# Refining an antibody Fv against a DUF2442 domain-containing protein

The target, a DUF2442 domain-containing protein from the Terrabacteria group: MLQPKLVRVEAIFPLTLRLYYETGEVKLFGVTPYATGSWFGELKDEAYFKSVRLLPGGVGSEWNNGQDISPHELYERSVPA

The starting Fv, numbered sequentially along each chain: VH: EVQLVESGGGLVQPGGSLRLSCAASGLTVSSGGMRWVRQAPGKGLEWVSLIYYSGSTKYADSVKGRFIISRHNSKNILYLQMNSLRAEDTAVYFCARGHSFGSLDVWGQGTAVTVSA VL: DIQLTQSPSFLSASVGDRVTITCRASQGISIFLAWYQQKPGRAPKLLIYAADTLESGVPSRFSGSGSGTVFTLTISSLQPEDFATYYCQQGDDPRWTFGQGTKLEIK

Predicted starting complex, target first:
Amino acid sequence: MLQPKLVRVEAIFPLTLRLYYETGEVKLFGVTPYATGSWFGELKDEAYFKSVRLLPGGVGSEWNNGQDISPHELYERSVPA
Amino acid sequence: EVQLVESGGGLVQPGGSLRLSCAASGLTVSSGGMRWVRQAPGKGLEWVSLIYYSGSTKYADSVKGRFIISRHNSKNILYLQMNSLRAEDTAVYFCARGHSFGSLDVWGQGTAVTVSA
Amino acid sequence: DIQLTQSPSFLSASVGDRVTITCRASQGISIFLAWYQQKPGRAPKLLIYAADTLESGVPSRFSGSGSGTVFTLTISSLQPEDFATYYCQQGDDPRWTFGQGTKLEIK
Repeated sequence: MLQPKLVRVEAIFPLTLRLYYETGEVKLFGVTPYATGSWFGELKDEAYFKSVRLLPGGVGSEWNNGQDISPHELYERSVPA
Repeated sequence: EVQLVESGGGLVQPGGSLRLSCAASGLTVSSGGMRWVRQAPGKGLEWVSLIYYSGSTKYADSVKGRFIISRHNSKNILYLQMNSLRAEDTAVYFCARGHSFGSLDVWGQGTAVTVSA
Repeated sequence: DIQLTQSPSFLSASVGDRVTITCRASQGISIFLAWYQQKPGRAPKLLIYAADTLESGVPSRFSGSGSGTVFTLTISSLQPEDFATYYCQQGDDPRWTFGQGTKLEIK
């Protein structure tokens, strides 16, 4: 793994993840481009979007119905907060 | 190193049962969606079952009610309990890890199941 | 379930050729399509996900494109090690389905 360990994930409006890394970095990942189709499109519902969980060991995030994004994608496509 | 190793395959009569195991190293079976995918001899890939981090499960219609996916988190093992086996369940069974956007990045080498009288 | 139909089912080509495999979905799946390579007796290997994103370690001669219902996998200059069967897989519905496969043979 080339990215720092993810230690906390927050859902913030609109359709954004705030990502906290063990290095102290805080990054923002916009989910809107991926909130499309029948499965990932469920993320458009902000109440559902808040169900996101950090996976054990900081290996990514997952929503209640299993939508997942790898730690590589979260780090590489996010911007400094 | 990241590795998935399946075991428990073998020859079984129709109506019989088998439990497949998938031992993980370098990754945690509870850390993301885990799946079973099978491939009949000379045929394509068929998704069988999944279990999410939440513990929620889904099954292909062809196995629903007969197969049960589960995991043992402290042993780091994924299971597939296969009951009421039929000839059409004959396949190599792979376990695999969900990656991003509905893809599978880590696959085991598979374990062969043969169901014949 | 979402059905995926690959074309062609069988392809024979020479080293250095540009080859294209098409995957058509029975309904729109947005960008949620993956491509896998499988060699005989081996597990599938992920090549491309999210329609066009190359997996780490996969040679740059592989590329993907498409959205909605029609997707393509392209090998820009075919190499001898590319002999394999290729599968598309939709990830828009959690009850994932695969295409029937395209067997690629090298002349």

All structures and outcomes here are computed predictions, and none has been confirmed by experiment.

## Trial 1: VH Y53W

Substituting VH Y53W leaves predicted binding about the same, so the starting design remains the reference. This CDR-H2 tyrosine rests against target L55 and P56, and its backbone hydrogen-bonds to target E62. Tryptophan keeps the nonpolar contacts and reaches target R53, but meets E62 without the hydrogen bond. Either ring seems to suit this patch.

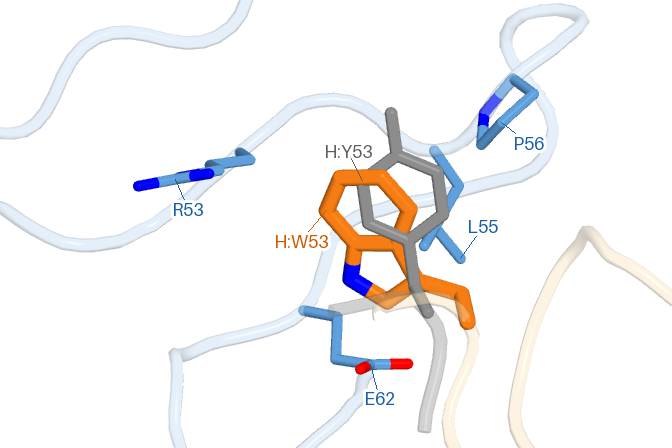
VH Y53W near target R53, L55, P56 and E62, with the old side chain gray, the new one orange and the target's residues blue. In every panel, a dashed line is a polar contact in that particular model; the text follows the consensus of the predictions, so the two can differ.

## Trial 2: VL S30R

VL S30R is strongly disfavored by the calculation. The CDR-L1 serine touches and hydrogen-bonds to T36 in a target loop. With arginine, the complex cannot be modelled reliably, perhaps because a long, charged side chain fits poorly there.

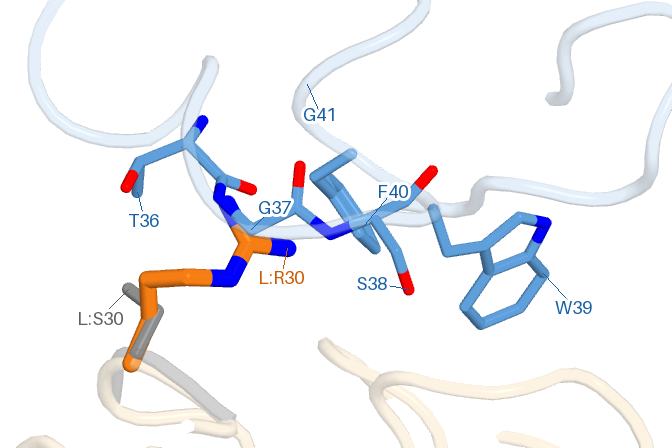
VL S30R, laid onto the earlier design's pose, beside target T36 through G41.

## Trial 3: VL F32Q

With VL F32Q, predicted affinity is much lower. The CDR-L1 phenylalanine lies against target F40, whereas the variant has no dependable placement. Polar, flexible glutamine is probably a poor replacement in a contact between aromatic rings.

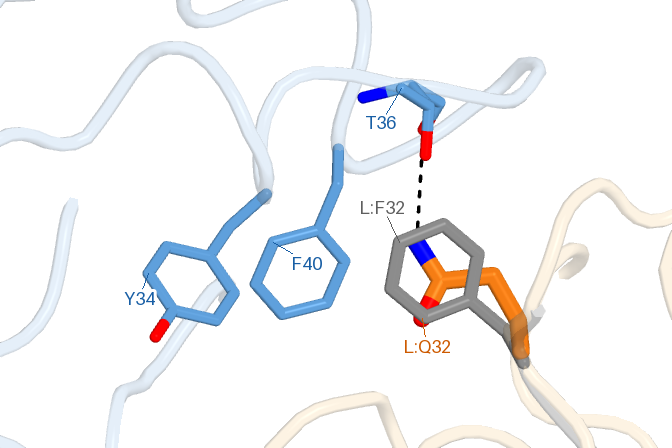
VL F32Q with target Y34, T36 and F40.

## Trial 4: VH S100K

VH S100K ranks far worse. The CDR-H3 serine hydrogen-bonds to both the backbone and side chain of target S70. Lysine leaves the binding mode uncertain, and may be too long for such close-range bonding.

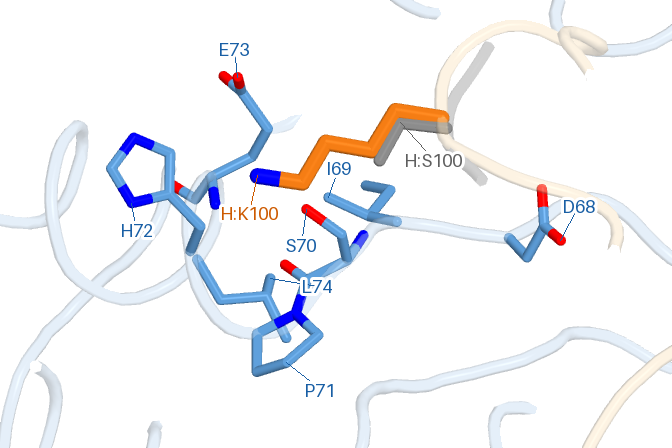
VH S100K, laid onto the earlier design's pose, beside target D68 through L74.

## Trial 5: VL Y49F

The calculation favors VL Y49F, which becomes the reference. This framework tyrosine touches and hydrogen-bonds to E73 on a target helix. Phenylalanine keeps the contact but lacks the hydroxyl for the bond. That bond is evidently dispensable in the model, although the contacts do not explain the gain.

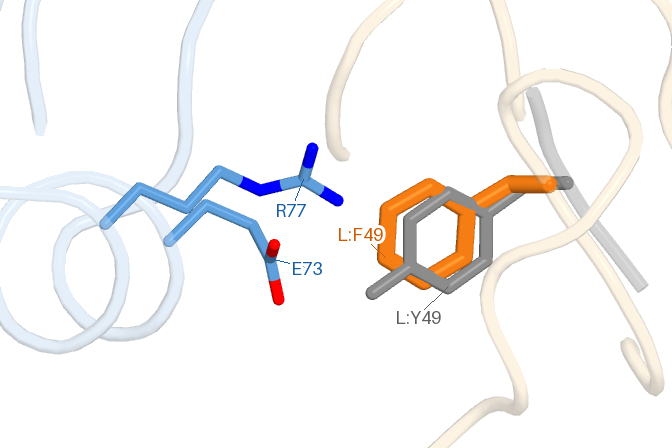
VL Y49F with target E73 and R77.

## Trial 6: VH Y52V and VH F101W

Together, VH Y52V and VH F101W are predicted to stabilize the complex, and both enter the reference. In CDR-H2, valine retains the tyrosine's contacts with target N65 and G66 but gives up W39. In CDR-H3, phenylalanine sits among target Y34, F40 and I69, with a backbone hydrogen bond to D68. Tryptophan preserves these, extends to target F29 and E73, hydrogen-bonds to E73 and adds backbone bonding to D68.

Elsewhere, VH S54 engages target N64, VH S100 gains contact with target I69 but loses its bond to the S70 side chain, and VL S30 leaves target T36. A larger ring plausibly fills the hydrophobic site better, but neither substitution can be credited alone.

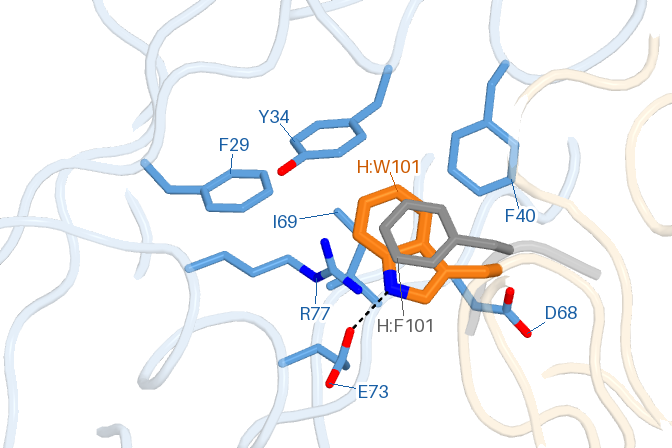
VH F101W among target F29, Y34, F40, D68, I69, E73 and R77.

## Trial 7: VH G102E

Predicted binding is much weaker with VH G102E. The backbone of this CDR-H3 glycine hydrogen-bonds to target D68, and the variant yields no trustworthy complex. Glutamate would bring both bulk and negative charge close to that aspartate.

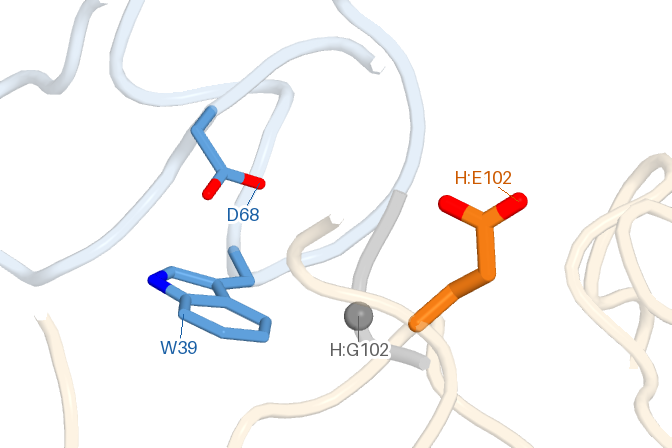
VH G102E with target W39 and D68.

## Trial 8: VH G98N

VH G98N ranks worse than the reference. The CDR-H3 glycine only grazes target D68, while asparagine sits against it and forms a hydrogen bond. Other contacts appear, including a bond from VH S100 to target S70, but VH V52 and S54 lose target N65 and N64, respectively. The local gain may come at the expense of CDR-H2's fit.

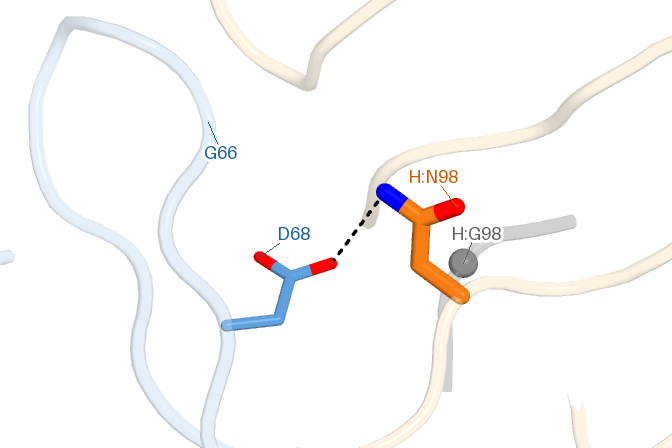
VH G98N with target G66 and D68.

## Trial 9: VH G102D

The calculation strongly disfavors VH G102D. As with glutamate, a modelled backbone bond to target D68 gives way to an uncertain complex. Shortening the acid does not help. Charge repulsion, crowding or a need for glycine's flexibility could each explain both results.

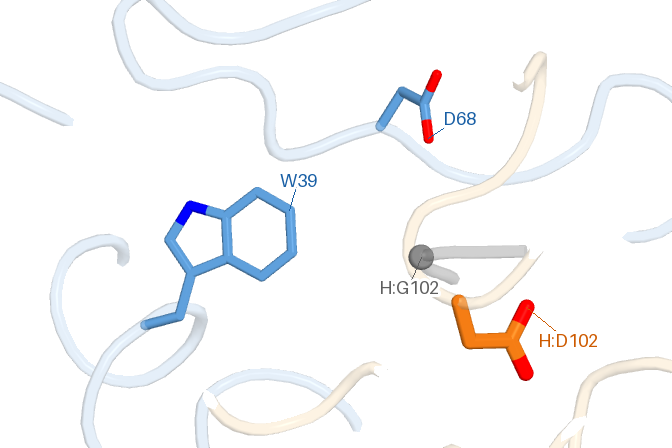
VH G102D with target W39 and D68.

## Trial 10: VL T53R

Predicted affinity is higher with VL T53R, and the substitution joins the reference. The CDR-L2 threonine makes only marginal contact with target E73 and R77. Arginine forms a salt bridge with E73, hydrogen-bonds to target Y34, and lies against Y34 and R77. VL D92 also gains a backbone bond to target S38. The new interactions appear to outweigh the nearby positive charge of R77.

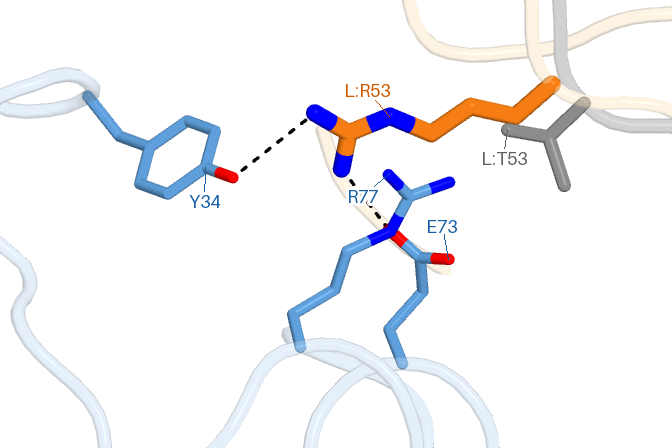
VL T53R with target Y34, E73 and R77.

## Trial 11: VH W101A and VL D92Y

Combining VH W101A with VL D92Y is predicted to destabilize the complex greatly. Alanine keeps the backbone bonds to target D68 but loses the tryptophan's hydrophobic contacts and its bond to target E73. In CDR-L3, tyrosine trades the aspartate's backbone bonds with target S38 and W39 for contact with T36 and G37. VL R53 also loses its bond to target Y34. Emptying the hydrophobic site is a likely cost, though the two effects cannot be separated.

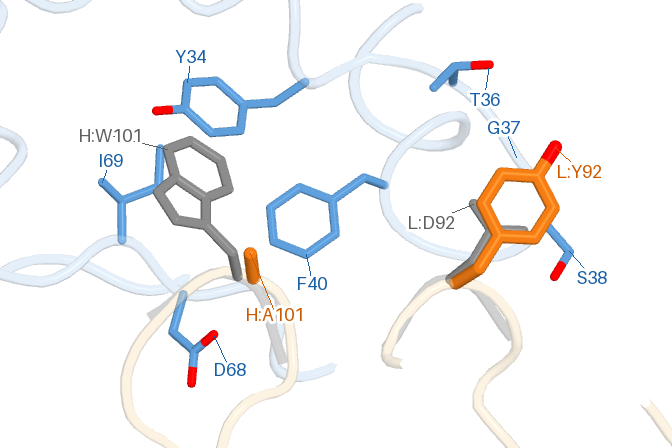
VH W101A and VL D92Y with target Y34, T36, G37, S38, F40, D68 and I69.

## Trial 12: VL W96Q

VL W96Q ranks about level with the reference and is not kept. The CDR-L3 tryptophan rests against target W39, which glutamine merely brushes. Meanwhile, VL S30 regains its bond to target T36 as VL F32 loses touch with that residue. The tryptophan pairing seems to contribute little.

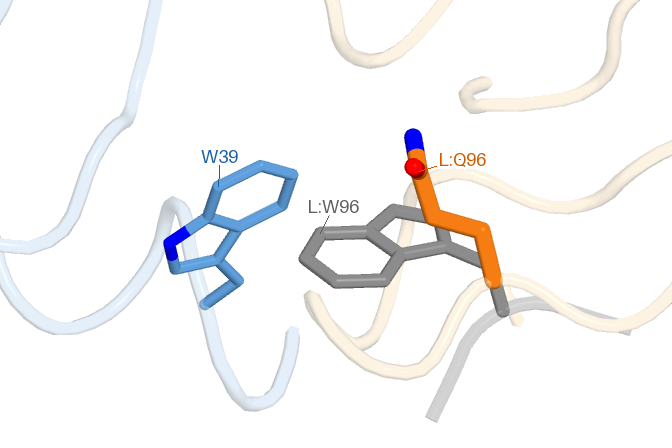
VL W96Q with target W39.

## Trial 13: VH H99N

With VH H99N, predicted binding is weaker. The CDR-H3 histidine lightly touches target D68, I69 and S70, while asparagine makes a backbone-to-backbone hydrogen bond with S70. The contacts offer no clear reason for the decline.

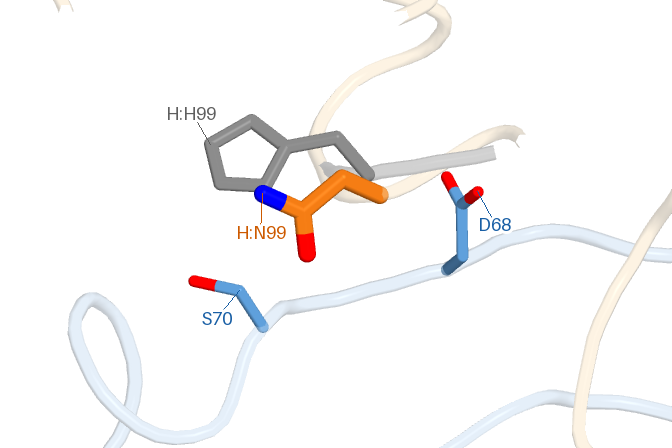
VH H99N with target D68 and S70.

## Trial 14: VL F49N

Predicted affinity is essentially unchanged by VL F49N, so the reference keeps phenylalanine. The ring's contact with target E73 disappears, and asparagine finds no lasting partner. VL R53 loses its bond to target Y34, while VH H99 gains a backbone bond to target D68. The ring appears optional, at least with VL R53 present.

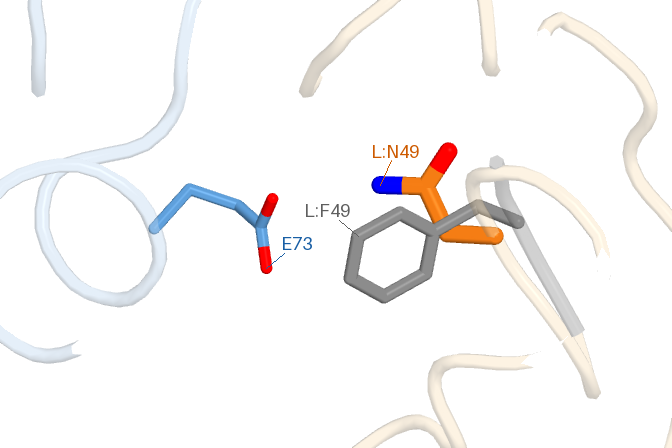
VL F49N with target E73.

## Trial 15: VL R53F

VL R53F ranks far below the reference. Phenylalanine touches target H72, E73 and R77, but cannot supply arginine's salt bridge to E73 or hydrogen bond to Y34. New bonds from VH S100 to target S70 and E73 do not compensate. This suggests that positive charge and hydrogen bonding matter more here than bulk.

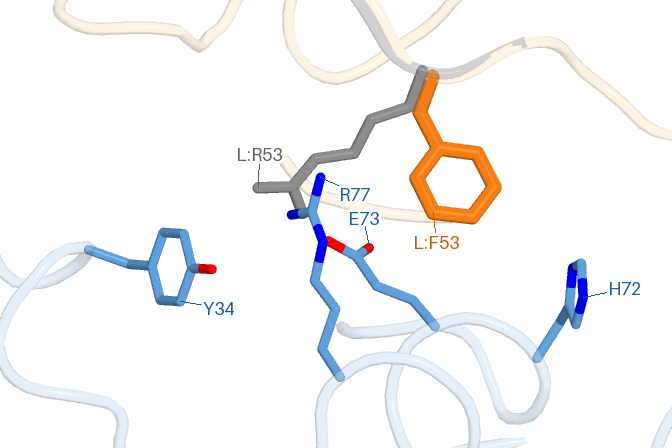
VL R53F with target Y34, H72, E73 and R77.

## Trial 16: VH R35V and VH H99N

The pair VH R35V and VH H99N is heavily disfavored by the calculation. In the reference, the CDR-H1 arginine skims target W39 and D68, and the histidine skims target D68 through S70. The variant cannot be placed with confidence. Since H99N alone is less damaging, R35V probably adds to the harm, perhaps by removing a positive charge near D68.

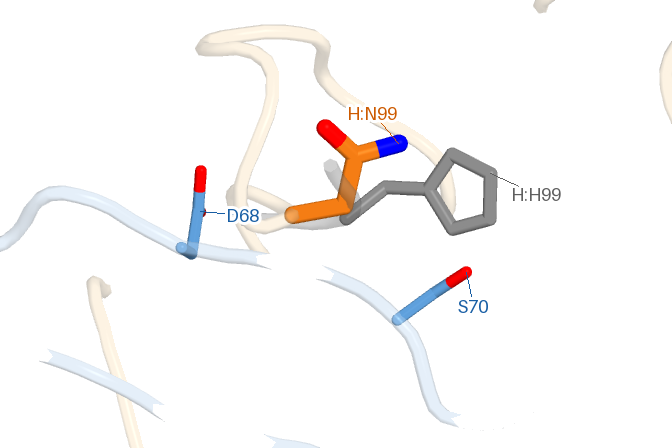
VH H99N, laid onto the earlier design's pose, with target D68 and S70.

## Trial 17: VH S100L

VH S100L makes predicted binding much weaker. Serine nestles against target I69 and S70 and hydrogen-bonds to the S70 backbone, whereas leucine only grazes target S70 and E73. Despite some gains elsewhere, VH W101 loses its backbone bonds to target D68, and VH S54 its bond to target N64. Taken with the lysine result, this suggests that CDR-H3 needs a small polar residue here to seat properly.

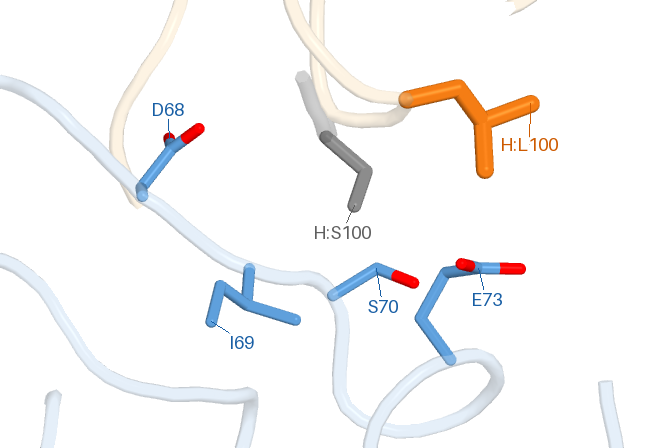
VH S100L with target D68, I69, S70 and E73.

## Trial 18: VH S31G

The calculation is largely indifferent to VH S31G, and the reference stands. The CDR-H1 serine contacts target P56, while glycine only lightly touches target L55, P56 and V59. This side chain seems to add little.

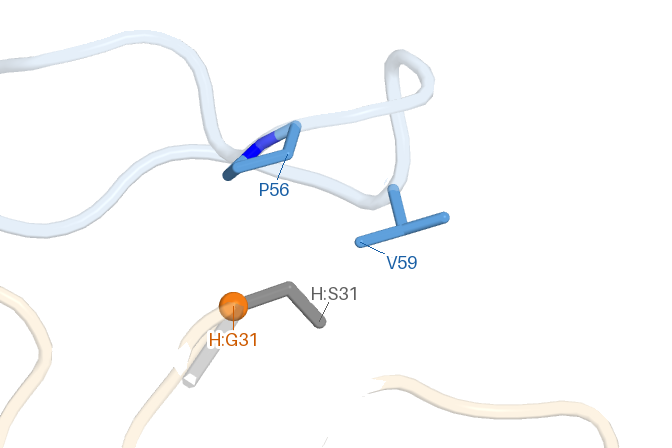
VH S31G with target P56 and V59.

## The final design and what the target wants

The best design overall is the reference from trial 10, carrying VH Y52V, VH F101W, VL Y49F and VL T53R. It ranks far better than the start, and its interface is predicted with confidence.

Its sequence is: VH: EVQLVESGGGLVQPGGSLRLSCAASGLTVSSGGMRWVRQAPGKGLEWVSLIVYSGSTKYADSVKGRFIISRHNSKNILYLQMNSLRAEDTAVYFCARGHSWGSLDVWGQGTAVTVSA VL: DIQLTQSPSFLSASVGDRVTITCRASQGISIFLAWYQQKPGRAPKLLIFAADRLESGVPSRFSGSGSGTVFTLTISSLQPEDFATYYCQQGDDPRWTFGQGTKLEIK

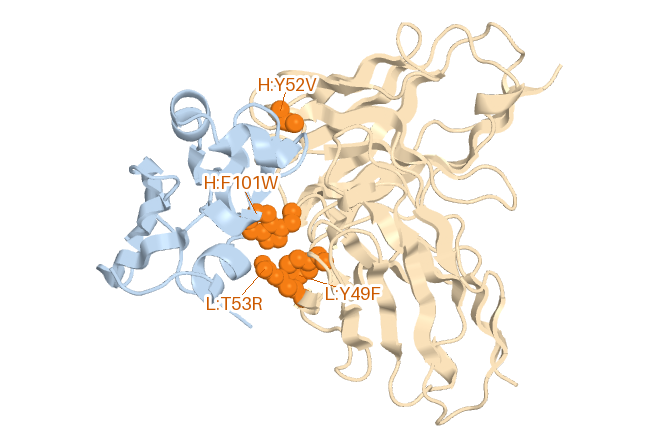
The whole final complex, with the target pale blue, the binder pale orange and the side chains that differ from the start as orange spheres.

The predictions favor an interface centered on CDR-H3. A large aromatic at VH 101 lies among target F29, Y34, F40 and I69, with tryptophan favored in combination with VH V52. Small neighbors appear to help seat it: serine at VH 100 bonding to target S70, and glycines at VH 98 and 102 near target D68. On the light chain, the predictions favor phenylalanine at VL 32 against target F40, and arginine at VL 53 to engage target E73 and Y34.

There is latitude for tyrosine or tryptophan at VH 53, serine or glycine at VH 31, phenylalanine or asparagine at VL 49, and tryptophan or glutamine at VL 96.

The predictions argue against acids at VH 102, bulky residues at VH 100, asparagine at VH 98 or 99, arginine at VL 30, glutamine at VL 32 and phenylalanine at VL 53. VH R35 and VL D92 are prudently retained, though each is changed only as part of a pair. Here, an added hydrogen bond does not by itself mean stronger predicted binding, so each should be judged alongside the rest of the interface.